# Editing a minibinder against a thioesterase

The target, a thioesterase from Alphaproteobacteria: MSSNAPMDILQAVVLPEWIDYNGHMNVGYYNVAFDKATDGLFDHLDMGLDYVQRENKSFFTLETHVHYVREVLEGTPLRYTVQLLDFDAKRVHAFFQMFHAEEGYLSATSEQMCVHVDLATRRTAAMPDDLYARVEKLGLAHRDLPWPEQAGRGMKIRRRGAAA

The starting minibinder, 75 residues long: SDLSRERIFYARVFLVDEDGKPFSLYVFFPDDDDLEDVEELLNELFAKHGNISEEQKEYAYSFAEFFLDVLREYL

The two are predicted to dock like this:
Amino acid sequence: MSSNAPMDILQAVVLPEWIDYNGHMNVGYYNVAFDKATDGLFDHLDMGLDYVQRENKSFFTLETHVHYVREVLEGTPLRYTVQLLDFDAKRVHAFFQMFHAEEGYLSATSEQMCVHVDLATRRTAAMPDDLYARVEKLGLAHRDLPWPEQAGRGMKIRRRGAAA
Amino acid sequence: SDLSRERIFYARVFLVDEDGKPFSLYVFFPDDDDLEDVEELLNELFAKHGNISEEQKEYAYSFAEFFLDVLREYL
Repeated sequence: MSSNAPMDILQAVVLPEWIDYNGHMNVGYYNVAFDKATDGLFDHLDMGLDYVQRENKSFFTLETHVHYVREVLEGTPLRYTVQLLDFDAKRVHAFFQMFHAEEGYLSATSEQMCVHVDLATRRTAAMPDDLYARVEKLGLAHRDLPWPEQAGRGMKIRRRGAAA
Repeated sequence: SDLSRERIFYARVFLVDEDGKPFSLYVFFPDDDDLEDVEELLNELFAKHGNISEEQKEYAYSFAEFFLDVLREYL
């Protein structure tokens, strides 16, 4: 099953606490805003808080690349999408976009590398088979989507023989 | 640096305050190799937030150390 567009994962609004004295979103709050979209993806795949409590396993978002395109104002309705760029047994490489939901313009992007960890052993670990199957299904659905121009600039899943 | 693009490292630490209310702390690390003093970063956040038990602070230190171990392997 292939998708022809990134997945809509969250609708939200620009919160008052995110805004500086000029009425524009403070740069420091973009990661907090995108983390809500990450929660949406994780809930969709059953790899969020309920999964942590049930399995004592989690995902760490290790590296994030944020690209700022166009400001948004307090109260702006936001629409977030996510596209899985890549994945393997323990990692998920995801690309999020934040849009002005009414005007349709792109405000910012967040490219994230997440790794699965076992909280009991305190090590990275392969996803259980059922979780991996859910991640794989979404990743394969997105595999024919073009990578955004901003993606992959220093972030990728490295595989044996990939480094030259 | 490129003001339109940032490379960011952060940990989200899930905690419970002394009233039993869940919350998160976001620990943002510098955009360089200076990842050494997570305890100092957490202490600043604890002071700013308040209402955090010593048990929860100890959990946060342990979690952040684990996160950094994983991050260092990734880098």

The site centres on a target strand running from Phe60 to Tyr68. The binder's first strand pairs with it through backbone hydrogen bonds, and the binder's sheet reaches a target helix bearing Asn31, Asp35 and Asp39. The binder's second helix covers a hydrophobic patch around target Phe60 and Leu62.

Every structure and outcome here is predicted, with no binding measurements involved. Each variant is compared with the template, the best design so far.

## I8R

Q: What happens when arginine replaces Ile8 in the binder's first strand?

A: The modelled interface deteriorates sharply. Isoleucine rests against target Asn31 and Val66, whereas arginine keeps only the backbone hydrogen bond to target Thr64. A long, charged side chain probably fits poorly between the target's helix and strand.

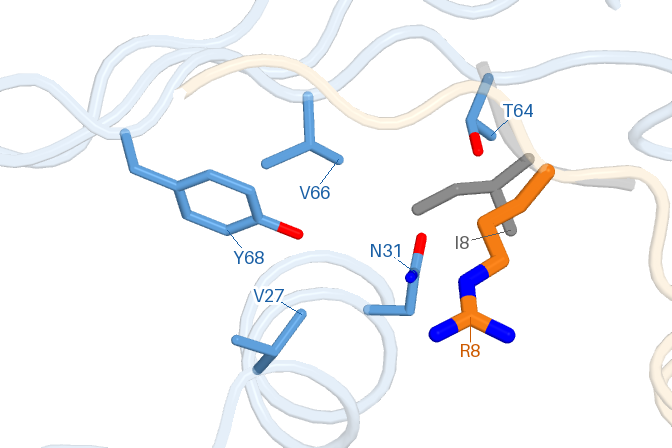
I8R, with the old side chain gray, the new one orange, and target residues including Asn31, Thr64 and Val66 blue. Each close-up shows one of several predicted models, with close polar atoms joined by dashes; some don't hold up in repeat predictions, and the text doesn't count them.

## I8L + F9W

Q: What about leucine there, with tryptophan next door?

A: This variant ranks worse. Binder Leu8 loses isoleucine's side-chain contacts, and binder Phe28 leaves target Asn31. Tryptophan meets target Glu63 just as phenylalanine does. The lost packing points toward leucine's shape, although the edits are not separated.

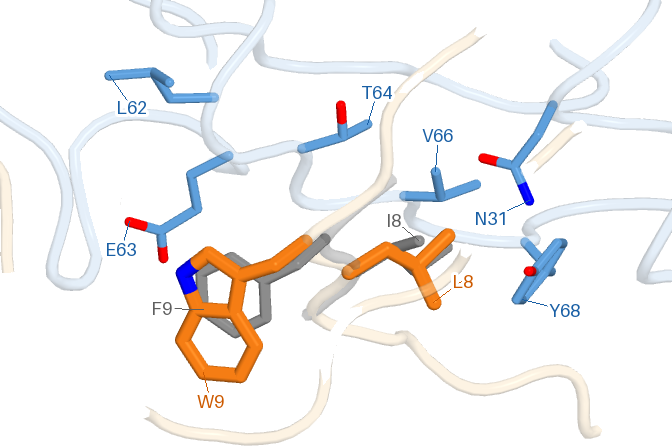
I8L + F9W near target Asn31, Glu63 and Val66.

## Y74H

Q: How does histidine compare with Tyr74 in the binder's second helix?

A: It is predicted to be tolerated, with no gain, so tyrosine stays. Both rings touch target Leu62 and Met113 and hydrogen-bond to target Glu63. Tyrosine's additional packing against that glutamate appears dispensable.

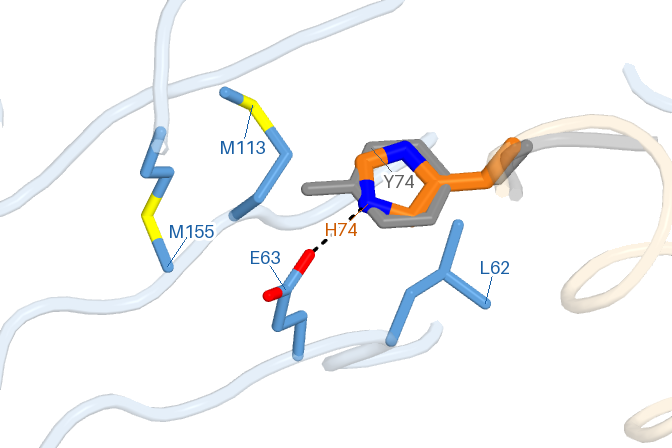
Y74H beside target Leu62, Glu63 and Met113.

## F66M

Q: What follows when methionine replaces Phe66 in the same helix?

A: A predicted gain, making this the new template. Methionine retains the ring's contacts with target Phe60, Leu119 and Arg122 but drops target Val117. A flexible hydrophobic chain may settle more comfortably here, though no added contact explains the gain.

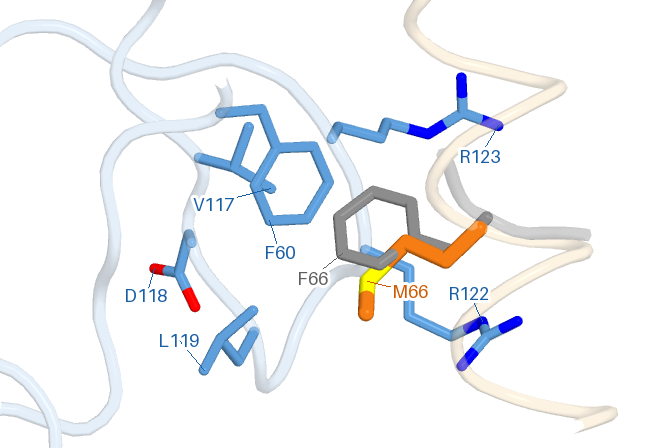
F66M among target Phe60, Val117, Leu119 and Arg122.

## R7E + I8Y

Q: Suppose binder position 7 reverses its charge and position 8 becomes aromatic?

A: The predicted loss is large, and the binder cannot be placed reliably. In the template, Arg7 forms a salt bridge with target Glu63 and lies against target His65. Glutamate could repel Glu63, and tyrosine could crowd isoleucine's space, but both explanations are inferences.

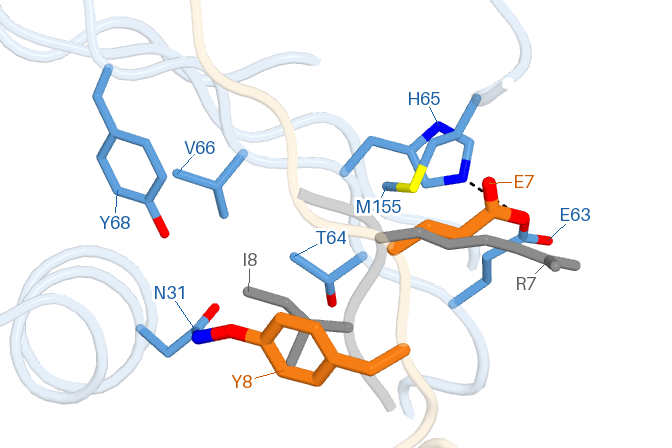
R7E + I8Y with target Asn31, Glu63, His65 and Val66.

## R5S + M66Q

Q: How does the binder fare with serine at 5 and glutamine at 66?

A: The modelled interface deteriorates. Serine still touches target His67 but loses arginine's hydrogen bonds to target His65 and the backbone of target Arg153. Glutamine loses methionine's contact with target Leu119, and its polar amide may suit that greasy patch less well. Either edit could be responsible.

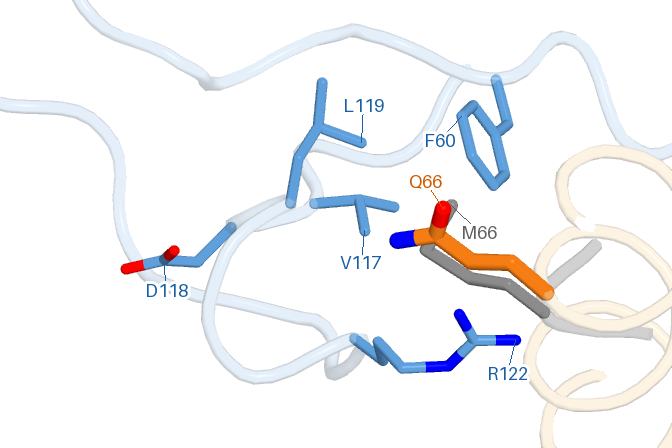
M66Q beside target Phe60, Leu119 and Arg122.

## I8V + F14N

Q: And valine at binder position 8, with asparagine at 14?

A: The pair ranks better, and both edits enter the template. Valine keeps the contact with target Asn31 and the backbone bond to target Thr64, while giving up target Val66. Like isoleucine, it is beta-branched, a shape that suits strands. Neither residue at 14 has a steady target contact, and the credit cannot be assigned to either edit.

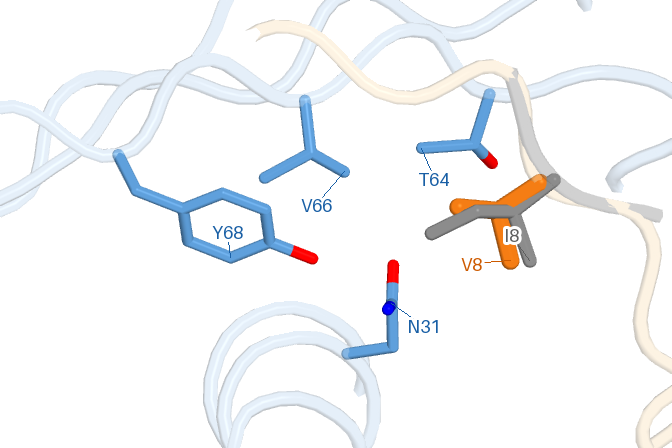
I8V near target Asn31, Thr64 and Val66.

## S4K

Q: What does lysine do in place of Ser4, in the binder's opening loop?

A: The ranking is essentially unchanged, and serine stays. Either residue leans on target Tyr68 and shares a backbone hydrogen bond with it, which probably leaves side-chain identity a minor role.

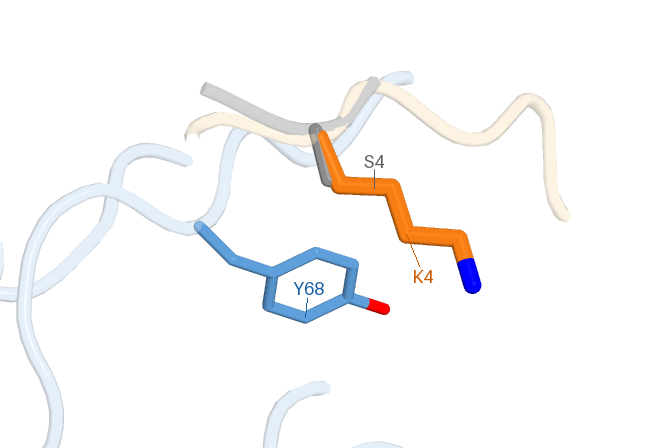
S4K beside target Tyr68.

## E6Q

Q: What is the effect of removing the charge from binder Glu6?

A: The prediction is neutral, so the template stands. Glutamine loses packing against target Tyr68 but preserves the hydrogen bond to it, along with the backbone pairing to target Val66. The charge seems unnecessary.

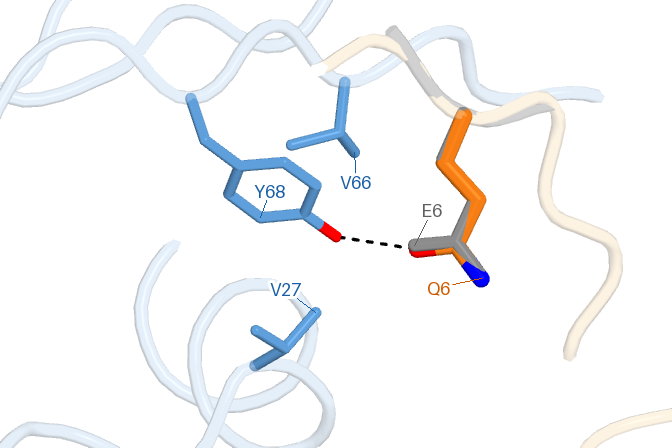
E6Q with target Val27, Val66 and Tyr68.

## R5Y

Q: What if binder Arg5 becomes tyrosine?

A: The variant ranks level with the template and is not kept. Arginine here touches target His67 and bonds to the backbone of target Gln150, but sits against the like-charged target Arg153. Tyrosine lies against target His65 and His67, hydrogen-bonding to the former. The exchange may simply balance out.

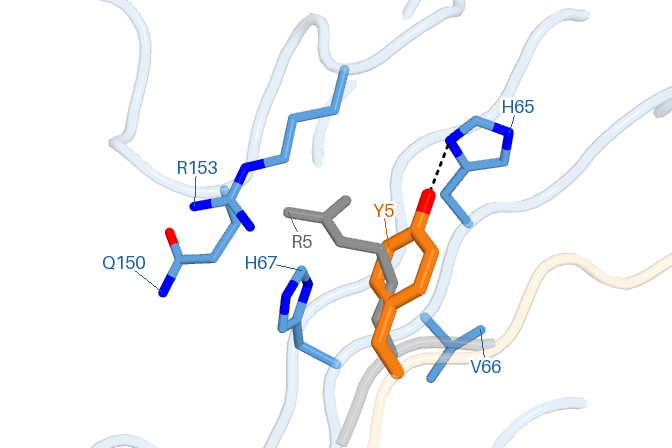
R5Y among target His65, His67, Gln150 and Arg153.

## R12Q + Y74P

Q: Where do glutamine at 12 and proline at 74 leave the binder?

A: They are predicted to be severely damaging, with no dependable bound arrangement. Glutamine cannot reproduce the salt bridges from binder Arg12 to target Asp35 and Asp39. Proline removes the ring covering target Leu62 and Met113 and may disturb the helix end. Either could contribute.

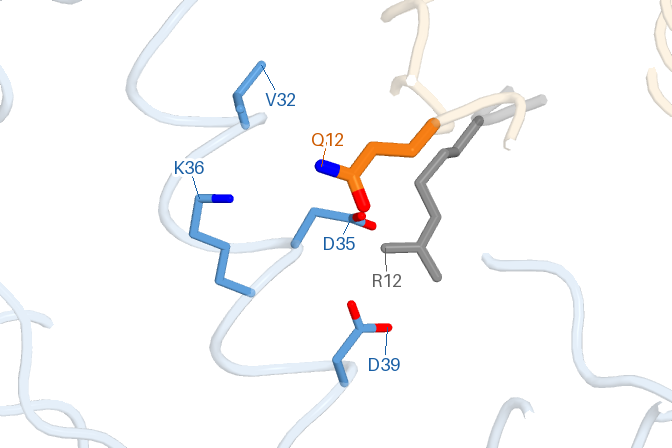
R12Q, with the variant laid onto the earlier design's pose, near target Asp35 and Asp39.

## F28Y

Q: What comes of adding a hydroxyl to Phe28 in the binder's second strand?

A: Neither a predicted gain nor a loss, so phenylalanine remains. Packing against target Asn31 and Val32 gives way to a hydrogen bond with Asn31, apparently an even trade on this partly polar surface.

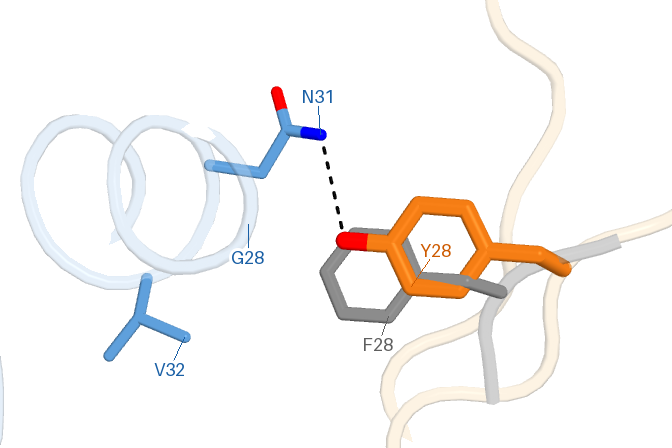
F28Y beside target Gly28, Asn31 and Val32.

## E6Q + P30D

Q: How does E6Q behave alongside aspartate in place of the binder's loop residue Pro30?

A: The modelled interface improves, and both edits join the template. Binder Gln6 again preserves the hydrogen bonds to target Val66 and Tyr68. Since E6Q alone is neutral, the gain likely comes from P30D or the combination. The contacts do not explain it, as neither residue at 30 steadily touches the target.

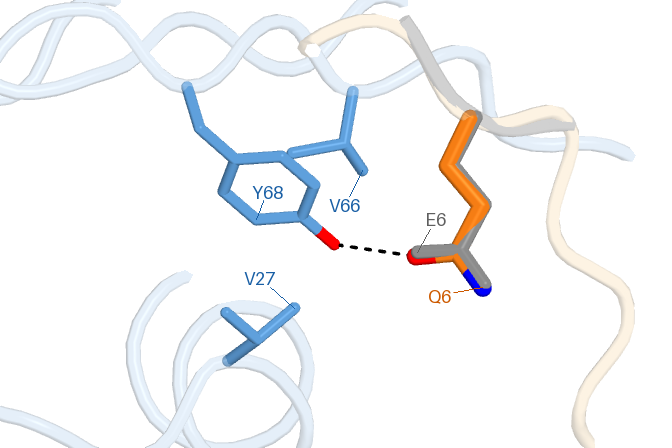
E6Q near target Val27, Val66 and Tyr68.

## S1E

Q: What about glutamate at the binder's amino terminus?

A: The ranking holds steady, and the edit is not carried forward. Neither serine nor glutamate makes lasting contact with the target, which probably explains the indifference.

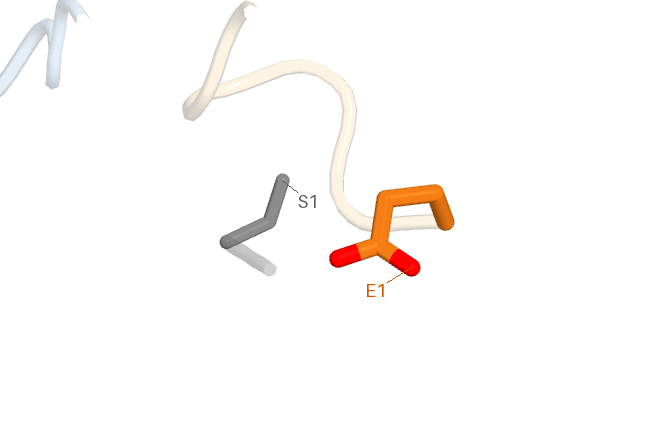
S1E, with the old binder laid onto the new pose and no target residue close enough to draw.

## F63L + F67D

Q: What happens when leucine and aspartate replace these rings in the binder's second helix?

A: The variant ranks far worse. Both phenylalanines rest on target Phe60, and binder Phe67 also reaches target Leu62. Leucine makes no steady contact, while aspartate touches only Phe60. Thinner hydrophobic cover and a charge against a nonpolar surface are plausible causes. A new salt bridge from binder Glu65 to target Arg122 does not compensate.

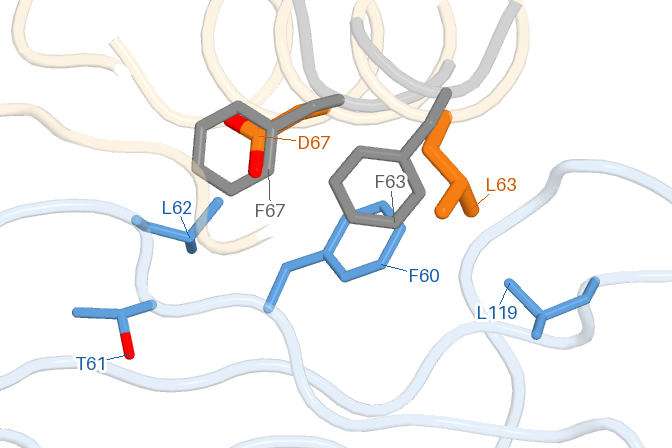
F63L + F67D near target Phe60, Thr61 and Leu62.

## Y26I + E65D

Q: How do isoleucine at binder position 26 and aspartate at 65 fare?

A: They bring a large predicted loss and leave the binder's placement uncertain. In the template, Tyr26 lies against target Val32 and Asp35 and makes a hydrogen bond to Asp35 that isoleucine's side chain cannot. Binder Glu65 only grazes target Arg122, so Y26I is the likelier cause, though it is not tested alone.

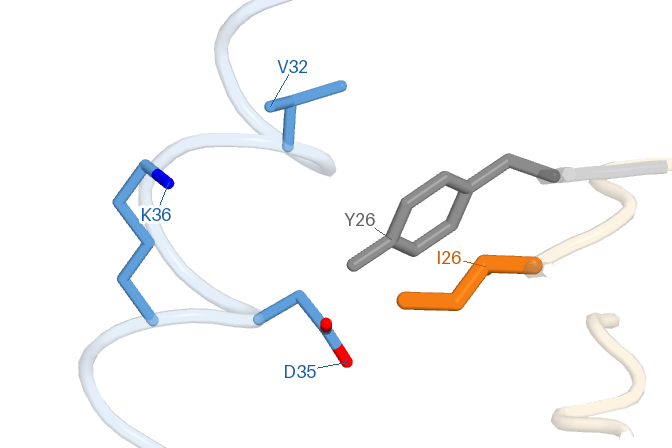
Y26I beside target Val32, Asp35 and Lys36.

## F66M + I8V + F14N + E6Q + P30D

The best design carries these edits, ranks far better than the start, and has a confidently predicted interface.

Its sequence: SDLSRQRVFYARVNLVDEDGKPFSLYVFFDDDDDLEDVEELLNELFAKHGNISEEQKEYAYSFAEMFLDVLREYL

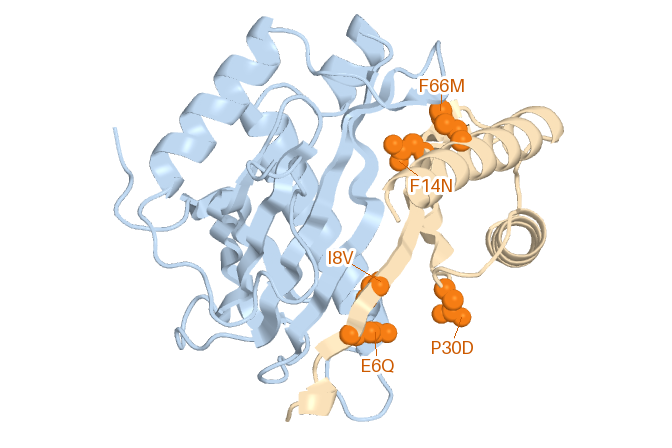
The final complex, with the target pale blue, the binder pale orange, and side chains that differ from the start as orange spheres.

## What does this target want from a binder?

The predictions favor a strand paired with target Thr64, Val66 and Tyr68, carrying a compact, beta-branched residue at binder position 8. They favor keeping binder Arg7 opposite target Glu63, binder Arg12 opposite target Asp35 and Asp39, and binder Tyr26 bonded to that same Asp35, although this evidence comes from paired edits.

Over target Phe60 and Leu62, they favor a hydrophobic helix face: binder Phe63 and Phe67, a flexible Met66, and a hydrogen-bonding ring at 74. Binder positions 1, 4, 5, 6 and 28 tolerate the single edits tried.

The predictions argue against long or bulky residues at binder position 8, acids facing the target's acids, polar groups on the hydrophobic patch, and possibly proline at the end of the contacting helix.